# Tuning a helical minibinder against an Arachidicoccus 3'-5' exonuclease

The starting design was an 84-residue minibinder that laid three helices against a 3'-5' exonuclease from Arachidicoccus sp. B3-10.

Target sequence: MGINVYATLLAIYAQILKNYYLFIDTETNGLPKKWGKPYSETENWPNVIQVSWVIYSFDGTYVKEENYYISNPAIQIPEESFAIHHLSQSFLLENGKNILTILPQLEADIAKYDPIVIGHFIEFDESVIAAEFARANLELNMLNQPAFCTMMSSSTLIPTLTTRRWKLTELYFYFYGKEQLHPHNAIYDAKATAECFFTLKERFGLTETSILEQKPLAKMFQNTDAKKKKGWFF

Starting binder sequence: MKSPATIRELQRKRDRTAPQVRAVKEQGAPDSDLNAMIDFFLENIREKNPDHVLIMIDYLELLAEDSPAVMRRLAELRRRVEAL

Folding the sequences together gives this model.
Amino acid sequence: MGINVYATLLAIYAQILKNYYLFIDTETNGLPKKWGKPYSETENWPNVIQVSWVIYSFDGTYVKEENYYISNPAIQIPEESFAIHHLSQSFLLENGKNILTILPQLEADIAKYDPIVIGHFIEFDESVIAAEFARANLELNMLNQPAFCTMMSSSTLIPTLTTRRWKLTELYFYFYGKEQLHPHNAIYDAKATAECFFTLKERFGLTETSILEQKPLAKMFQNTDAKKKKGWFF
Amino acid sequence: MKSPATIRELQRKRDRTAPQVRAVKEQGAPDSDLNAMIDFFLENIREKNPDHVLIMIDYLELLAEDSPAVMRRLAELRRRVEAL
């Protein structure tokens, strides 16, 4: 049987064109003790208590979402973090899953979609997820993906934000004139991050090149005495 | 100039697609099909991602190595893409 070479070459090009965004957010039982520590120093990093991700194709077409609460009887939920996310240990024990069943699902979607991984302050989410992989003694490939931070990008592309980094709720209100639904809940925050990201692309000149060339956010924090306030990590 | 992250992303795309191109090379690619691909990229060239098109140009050059007329067209397409 003869193969249509032109159609085959178009299919190869189509595979090159297929790109996905994976918007990820976490809720945790606290903050790291110190930034810049290896993820293998797992006592430095808080535990993830909710992880959510939403996948879109580059053209903005919704693909899928995953939302997982994590049941971990060995951790404590400090009042400080509970005041932010309202996830009690009893709720998590009743409704969550063992993280060992969740982490492989995230890696499977990373392998399947080969995405750009996006978050509002993505370095935090990547760090706490990497610490969970280290606790589980599992290999993590997500960190090999290109990553993009909407917090950092918004301060660069929106002139009125040049003096500080905005929380997701603040950016959302700036763009849409209304409050974000269910802030500090990972699935809703991931979706809000996606909305803000596409607004940056549509209205503020964010390009594929600038997405891939974004400077690491951690380098910025090393040059400031950023307070470990709840507001910075919302 | 391209960041390390951009370079790694483009390399992943090459790794995923290169085996299919090798299969096309073993089968043989008629000049008419190669010229059709060149025509496709020339149309609306400014709307296409130049890094993705450059990957395909590399593939088409491999497939057209024995066709000087197609190779000349590919050189011109490459110049136009690199000027974007």
């Amino acid at each position: 049987m003869g193969i249509n070479v032109y159609a085959t070459l178009l299919a190869i090009y189509a595979q090159i064109l297929k790109n996905y965004y994976l918007f990820i957010d976490t809720e945790t039982n606290g903050l790291p003790k110190k930034w810049g520590k290896p993820y293998s120093e797992t006592e430095n990093w808080p535990n993830v208590i909710q992880v959510s991700w939403v996948i879109y194709s580059f053209d903005g077409t919704y693909v899928k979402e995953e939302n997982y609460y994590i049941s971990n009887p060995a951790i404590q939920i400090p009042e400080e973090s509970f005041a932010i996310h309202h996830l009690s240990q009893s709720f998590l024990l009743e409704n969550g899953k063992n993280i060992l069943t969740i982490l492989p699902q995230l890696e499977a979607d990373i392998a399947k979609y080969d995405p750009i991984v996006i978050g509002h302050f993505i370095e935090f989410d990547e760090s706490v997820i990497a610490a969970e992989f280290a606790r589980a003694n599992l290999e993590l490939n997500m960190l090999n993906q290109p990553a993009f931070c909407t917090m950092m990008s918004s301060s660069t592309l929106i002139p009125t934000l040049t003096t500080r980094r905005w929380k997701l709720t603040e950016l959302y209100f700036y763009f849409y004139g209304k409050e974000q639904l269910h802030p500090h809940n990972a699935i809703y925050d991931a979706k809000a991050t996606a909305e803000c990201f596409f607004t940056l692309k549509e209205r503020f000149g964010l390009t594929e090149t600038s997405i891939l060339e974004q400077k690491p956010l951690a380098k910025m924090f090393q040059n400031t005495d950023a307070k470990k306030k709840k507001g910075w990590f919302f | 100039m391209k960041s390390p992250a951009t370079i790694r992303e483009l390399q992943r795309k090459r790794d995923r697609t290169a085996p299919q191109v090798r299969a096309v090379k073993e089968q043989g690619a008629p000049d008419s099909d190669l010229n059709a691909m060149i025509d496709f990229f020339l149309e609306n060239i400014r709307e296409k991602n130049p890094d993705h098109v450059l990957i395909m140009i590399d593939y088409l050059e491999l497939l057209a190595e024995d066709s000087p007329a197609v190779m000349r067209r590919l050189a011109e397409l490459r110049r136009r893409v690199e000027a974007l």

Most of the interface lay along the target's N-terminal helix and its hydrophobic residues V5, Y6, L9, L10, I12, Y13 and I16. Binder M37 and F40, on helix 2, covered one side, while binder M56, on helix 3, reached from target L9 to I16. Helix 1 added polar contacts, including a salt bridge from binder R16 to target D114.

All structures and binding outcomes here were computed, so experiments might tell a different story. Each design was built from, and compared with, the best one so far, called the incumbent.

## 1. Positions 9, 41, 56 and 63

The first design combined E to R at position 9, F to Y at position 41, M to L at position 56 and L to K at position 63. Binder E9 had only grazed target N19 and P146. Binder F41 had rested on target Y13, binder M56 on target L9, I12, Y13 and I16, and binder L63 on target L9.

Predicted binding worsened sharply, and the starting design remained the incumbent. No reliable pose emerged, so there were no new contacts to read. Branched leucine may have fitted poorly where flexible methionine had been, or lysine may have been unwelcome beside a target leucine, but no single substitution could be blamed.

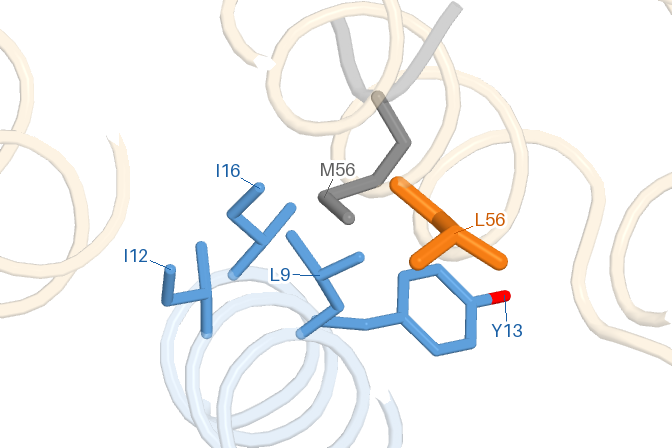
M to L at position 56, with the variant laid onto the earlier design's pose, showing the old side chain in gray, the new one in orange and target L9, I12, Y13 and I16 in blue. Only one of the repeated predictions is pictured each time, with dashes for its possible hydrogen bonds; some don't hold up in repeat predictions, and the text doesn't count them.

## 2. Position 24

Next came V to I at position 24, in helix 1, where valine had just brushed target V5 and T8.

In silico, this looked like a wash, and it was not kept. The extra carbon let binder I24 pack against target V5, T8 and L9. However, binder V21 lost target I12 and binder L63 lost target L9, so the packing may simply have been redistributed.

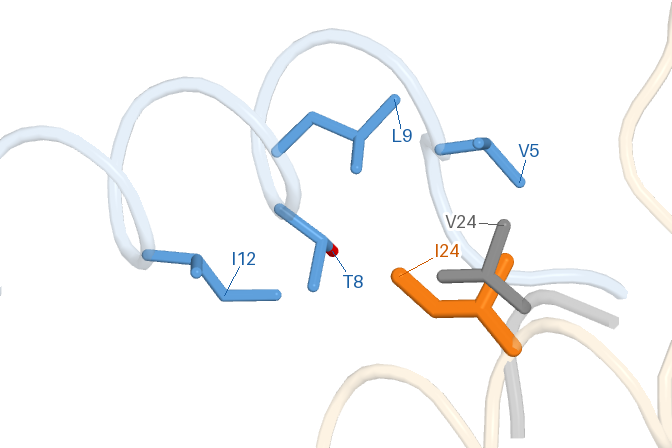
V to I at position 24, with target V5, T8, L9 and I12.

## 3. Position 6

This design changed T to I at position 6, early in helix 1. The threonine had made faint contact with target L212.

With this substitution, the modelled complex held about as before, and the incumbent stayed. Binder I6 settled against target T209, while binder M56 lost its contact with target L9. A small hydrophobic gain at the rim was apparently not enough to matter.

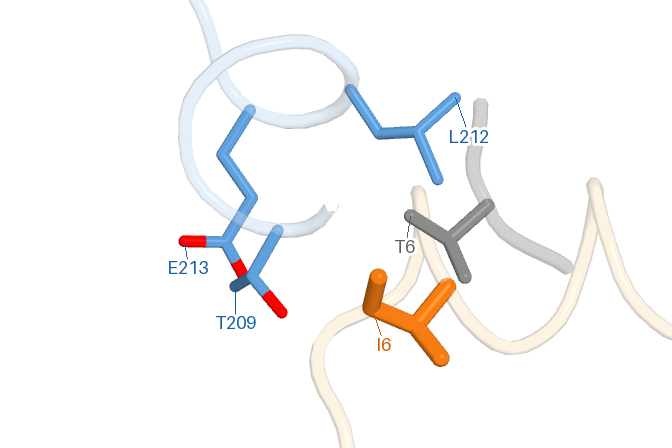
T to I at position 6, with target T209, L212 and E213.

## 4. Position 59

Here the substitution was Y to F at position 59, removing the hydroxyl from a helix 3 ring that lay on target I12.

The phenylalanine form was predicted to grip about as tightly and was not adopted. The ring still covered target I12, suggesting that this contact did not need the hydroxyl. Binder M56 and L63 both lost touch with target L9.

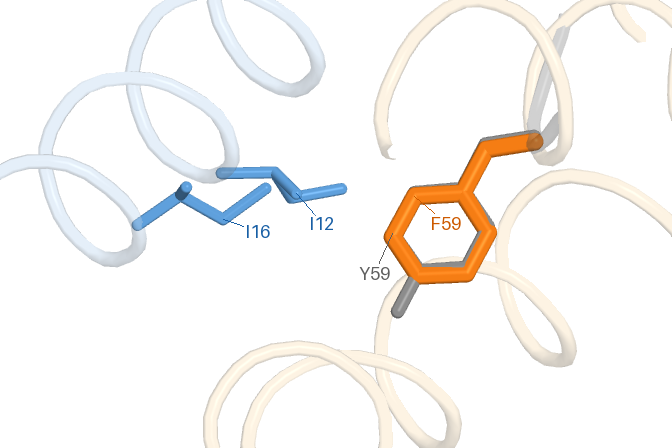
Y to F at position 59, with the old binder laid onto the new pose and target I12 and I16 drawn.

## 5. Positions 6, 24, 48 and 62

This design joined T to I at position 6, V to I at position 24, K to E at position 48 and L to F at position 62. Binder T6 had been marginally in touch with target L212, binder V24 with target V5 and T8, and binder K48, in a loop, with target Y13. Binder L62 had no consistent contact.

Predicted binding improved, and all four substitutions passed into the new incumbent. The isoleucines made the same contacts as they had singly. Binder E48 packed against target Y13 and hydrogen-bonded to it, while binder F62 stayed off the target. Binder R12 gained a hydrogen bond to target Q145, and binder R16 one to the backbone of target A111, although binder K13 lost its bond to target N19.

A carboxylate is a good partner for a tyrosine hydroxyl, which made E48 a plausible contributor. It was never tested alone, though, so the gain belonged to the combination.

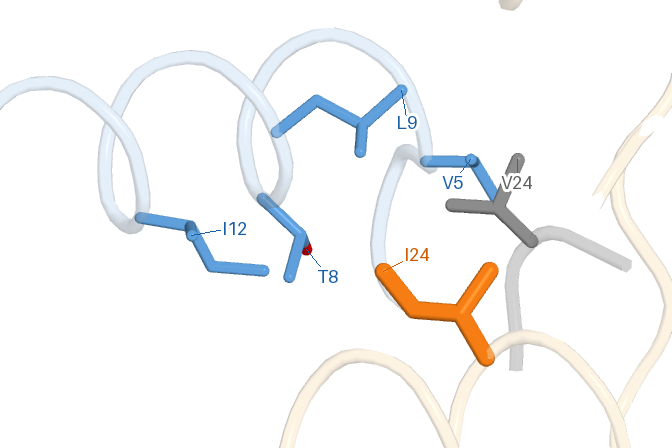
V to I at position 24, with target V5, T8, L9 and I12.

## 6. Positions 9, 34, 40 and 59

The substitutions were E to S at position 9, L to F at position 34, F to I at position 40 and Y to F at position 59. In the incumbent, binder E9 lay against target L212, binder L34 skimmed target L9, binder F40 covered target L10 and Y13, and binder Y59 sat on target I12.

The computed result was a downgrade, and the set was dropped. Binder S9 only grazed target D114, binder F34 reached target L9, and binder F59 kept target I12. Binder I40 touched target Y6 instead of L10 and Y13. Helix 1 gained hydrogen bonds to the target backbone but lost packing on target T209, E213 and P146. Losing the ring at position 40 was one possible cause among several.

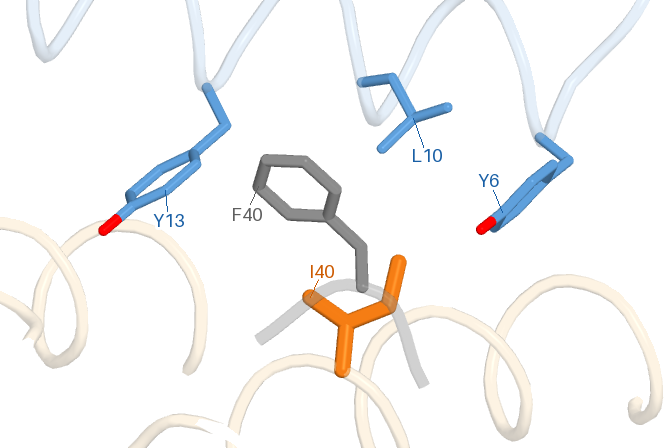
F to I at position 40, with target Y6, L10 and Y13.

## 7. Position 34

This design made L to A at position 34, in helix 2, where leucine had been only lightly in contact with target L9.

Owing to this substitution, the predicted complex weakened, so leucine stayed. Alanine made no lasting target contact, and binder F40 lost target L10. The leucine may have helped hold helix 2 in place, a role its own slight contact would not reveal.

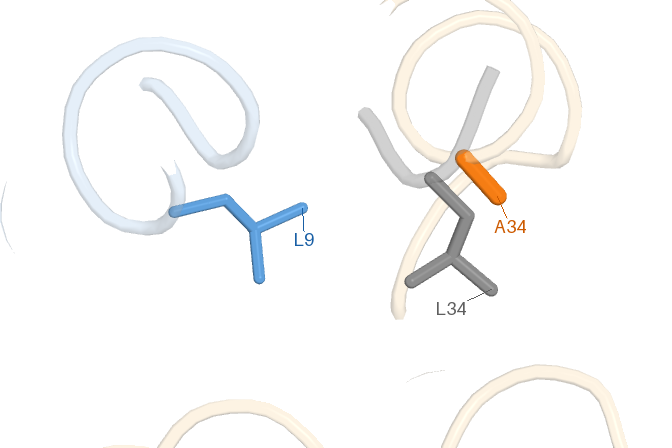
L to A at position 34, with target L9.

## 8. Position 59

Y to F at position 59 was now applied alone to design 5, in which the tyrosine still rested on target I12.

This form of the binder was predicted to grip more tightly and became the incumbent. Binder F59 kept the contact, binder V21 regained target I12, and binder K13 added a hydrogen bond to the backbone of target K18. A wholly nonpolar ring may have suited the isoleucine better. Since the same substitution was neutral in design 4 and part of a losing set in design 6, its value evidently depended on the surrounding sequence.

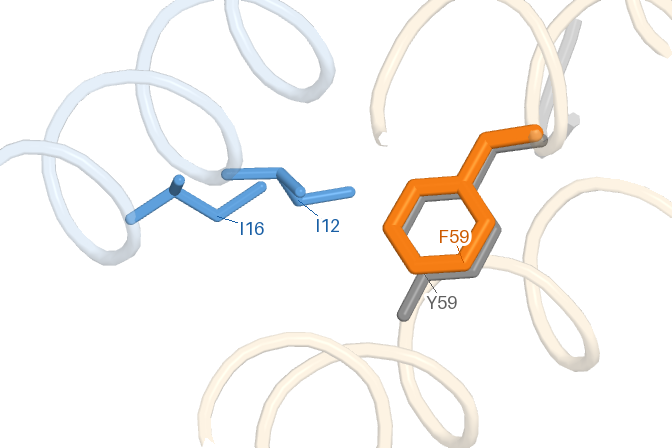
Y to F at position 59, with target I12 and I16.

## 9. Positions 24, 49, 54 and 62

This design carried I to V at position 24, N to D at position 49, L to G at position 54 and F to E at position 62. Binder I24 had packed against target V5, T8 and L9, while the other three had no regular target contact.

Predicted binding held, and design 8 remained the incumbent. Binder V24 only brushed target V5, T8 and I12, binder D49 grazed target Y13, and G54 and E62 stayed off the target. Binder K13 lost packing on target I16, and binder M56 on target I12. The tolerance probably reflected how peripheral most of these sites were, and it suggested that neither I24 nor F62 was indispensable.

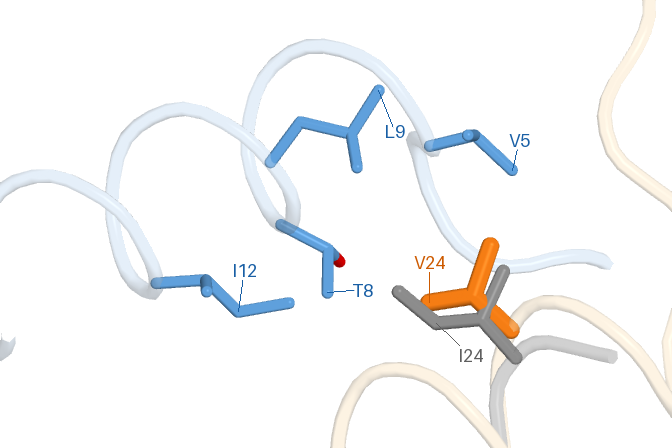
I to V at position 24, with target V5, T8, L9 and I12.

## 10. Positions 6, 23, 24 and 62

Here I to T at position 6, I to V at position 24 and F to L at position 62 restored starting residues, alongside A to E at position 23. Binder I6 had by now been only grazing target T209 and L212, and binder I24 had lain on target V5, T8 and L9. Binder A23 and F62 had no stable contacts.

In silico, this was a large downgrade, and it was discarded. Binder T6 and V24 made only glancing contacts, and E23 and L62 no steady ones. Binder A5 lost target L212 and E213, and binder R12 lost target P146, though helix 1 gained contacts elsewhere. Its N-terminal end may have loosened, but the contacts did not fully explain so large a drop, especially as valine had been tolerated in design 9.

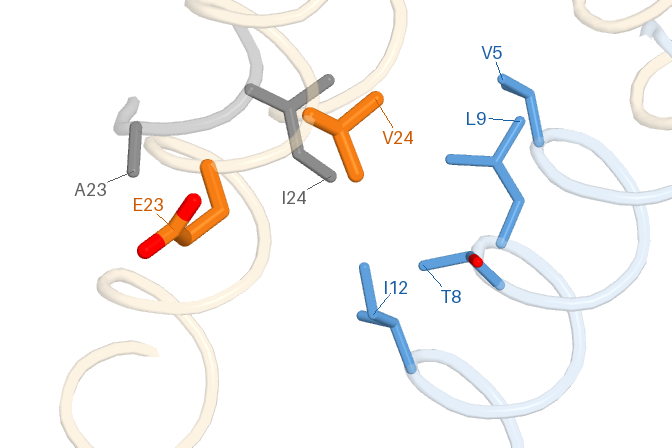
I to V at position 24 and A to E at position 23, with target V5, T8, L9 and I12.

## 11. Positions 24, 27, 37 and 48

The substitutions were I to W at position 24, Q to R at position 27, M to R at position 37 and E to W at position 48. Binder I24 had contacted target V5, T8 and L9, and binder Q27 target I3. Binder M37 had spanned target Y6, L9, L10 and Y13, and binder E48 had hydrogen-bonded to target Y13.

With these substitutions, the modelled complex weakened greatly, and none was kept. The binder could not be placed with any certainty. Arginine at position 37 would have put a charge into the hydrophobic center, making it a natural suspect, but the tryptophans could also have crowded the interface or cost the bond to target Y13.

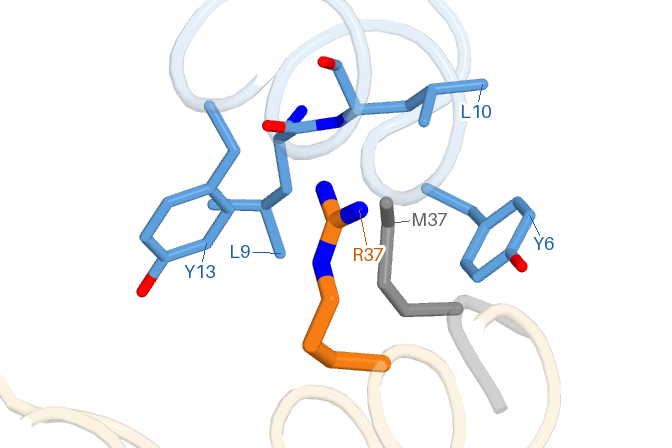
M to R at position 37, with target Y6, L9, L10 and Y13.

## 12. Position 40

This design changed F to E at position 40, whose ring had covered target L10 and Y13.

The glutamate form was predicted to grip less tightly and was rejected. Binder E40 hydrogen-bonded to target Y6 but gave up the ring's contacts, and binder V21 lost target I12. The new bond apparently did not repay the lost hydrophobic cover. As with isoleucine in design 6, the replacement left target L10 and Y13 for Y6.

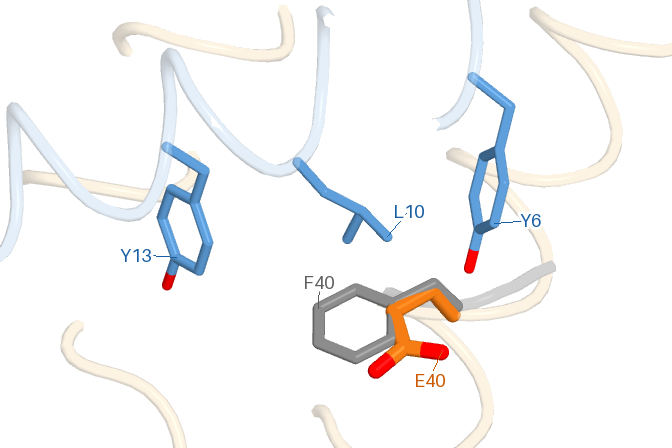
F to E at position 40, with target Y6, L10 and Y13.

## 13. Position 12

R to E at position 12 reversed a charge on helix 1. The arginine had formed a salt bridge with target D114, hydrogen-bonded to target Q145 and packed against target P146.

Predicted binding fell steeply, so arginine stayed. The pose shifted, leaving binder E12 near the like-charged target E208, and binder A5 and E9 lost their contacts with the target helix bearing L212. The arginine had probably anchored helix 1 in an acidic region that repelled glutamate.

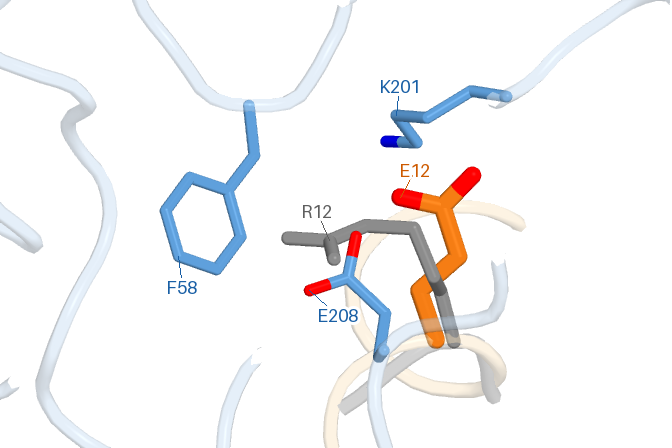
R to E at position 12, with the old binder laid onto the new pose and target F58, K201 and E208 drawn.

## 14. Position 36

Next was A to G at position 36, removing a helix 2 methyl group that had sat against target Y6.

Computationally, it came out about even, and the incumbent stood. Glycine only brushed target Y6, while binder V21 lost target I12 and binder M37 lost target Y13. The methyl seemingly contributed little, perhaps because binder D33 and M37 also covered that tyrosine.

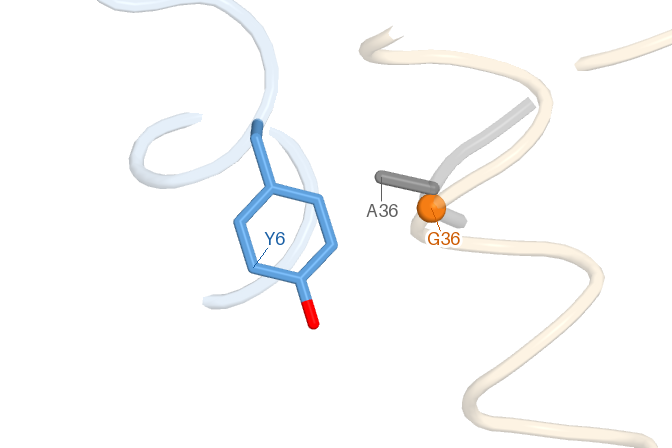
A to G at position 36, with target Y6.

## 15. Position 27

Q to R at position 27 was tested alone, at a site where glutamine had leaned on target I3.

With arginine there, the complex was predicted to stay much as before, and the substitution was not carried forward. Binder R27 also packed against target I3, probably because either long side chain could do so while leaving its polar tip in solvent. This substitution was therefore unlikely to explain design 11 by itself.

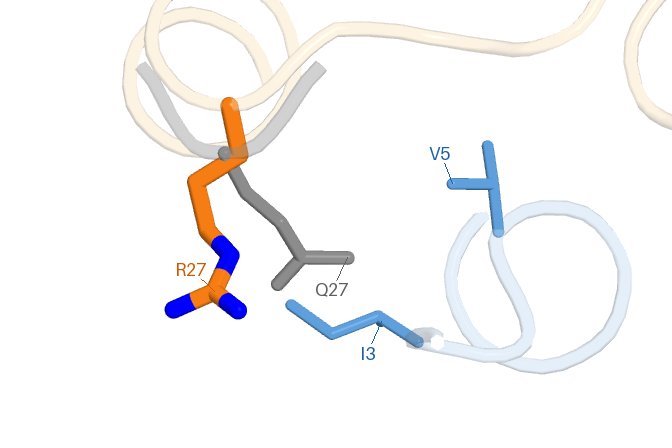
Q to R at position 27, with target I3 and V5.

## What this target wants from a binder

The best overall was design 8, predicted to bind far better than the start and with a confidently modelled interface. It carried T to I at position 6, V to I at position 24, K to E at position 48, Y to F at position 59 and L to F at position 62.

Final binder sequence: MKSPAIIRELQRKRDRTAPQVRAIKEQGAPDSDLNAMIDFFLENIREENPDHVLIMIDFLEFLAEDSPAVMRRLAELRRRVEAL

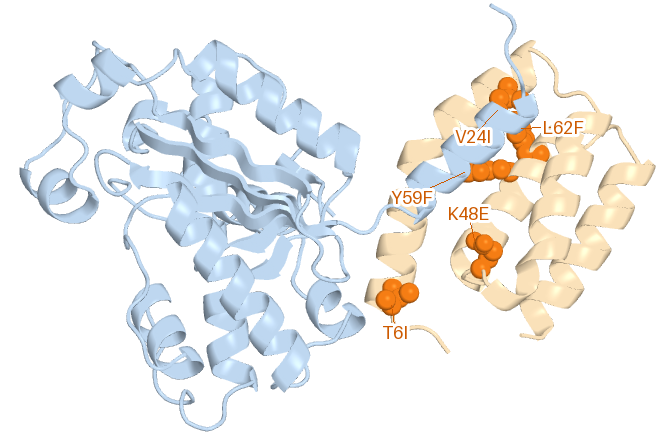
The whole final complex, with the target in pale blue, the binder in pale orange and the side chains that differ from the start as orange spheres.

The predictions favored hydrophobic cover over the target's N-terminal helix. That meant binder F40 on target L10 and Y13, binder F59 on target I12 in the improved background, and binder L34 in apparent support. Binder M37 and M56 made broad contacts, although both were changed only in combination. Isoleucines at binder positions 6 and 24, and binder E48 beside target Y13, belonged to a favorable set without individually proven benefit.

Next to that patch, the predictions favored positive charge facing target D114, which formed salt bridges with binder R12, K13 and R16. Binder positions 27 and 36 tolerated the replacements tried, and position 62 never engaged the target steadily. The clearest things to avoid were an acid at binder position 12 or 40 and trimming position 34 to alanine. More tentatively, the predictions also argued against putting charged side chains against target L9 and its hydrophobic neighbors.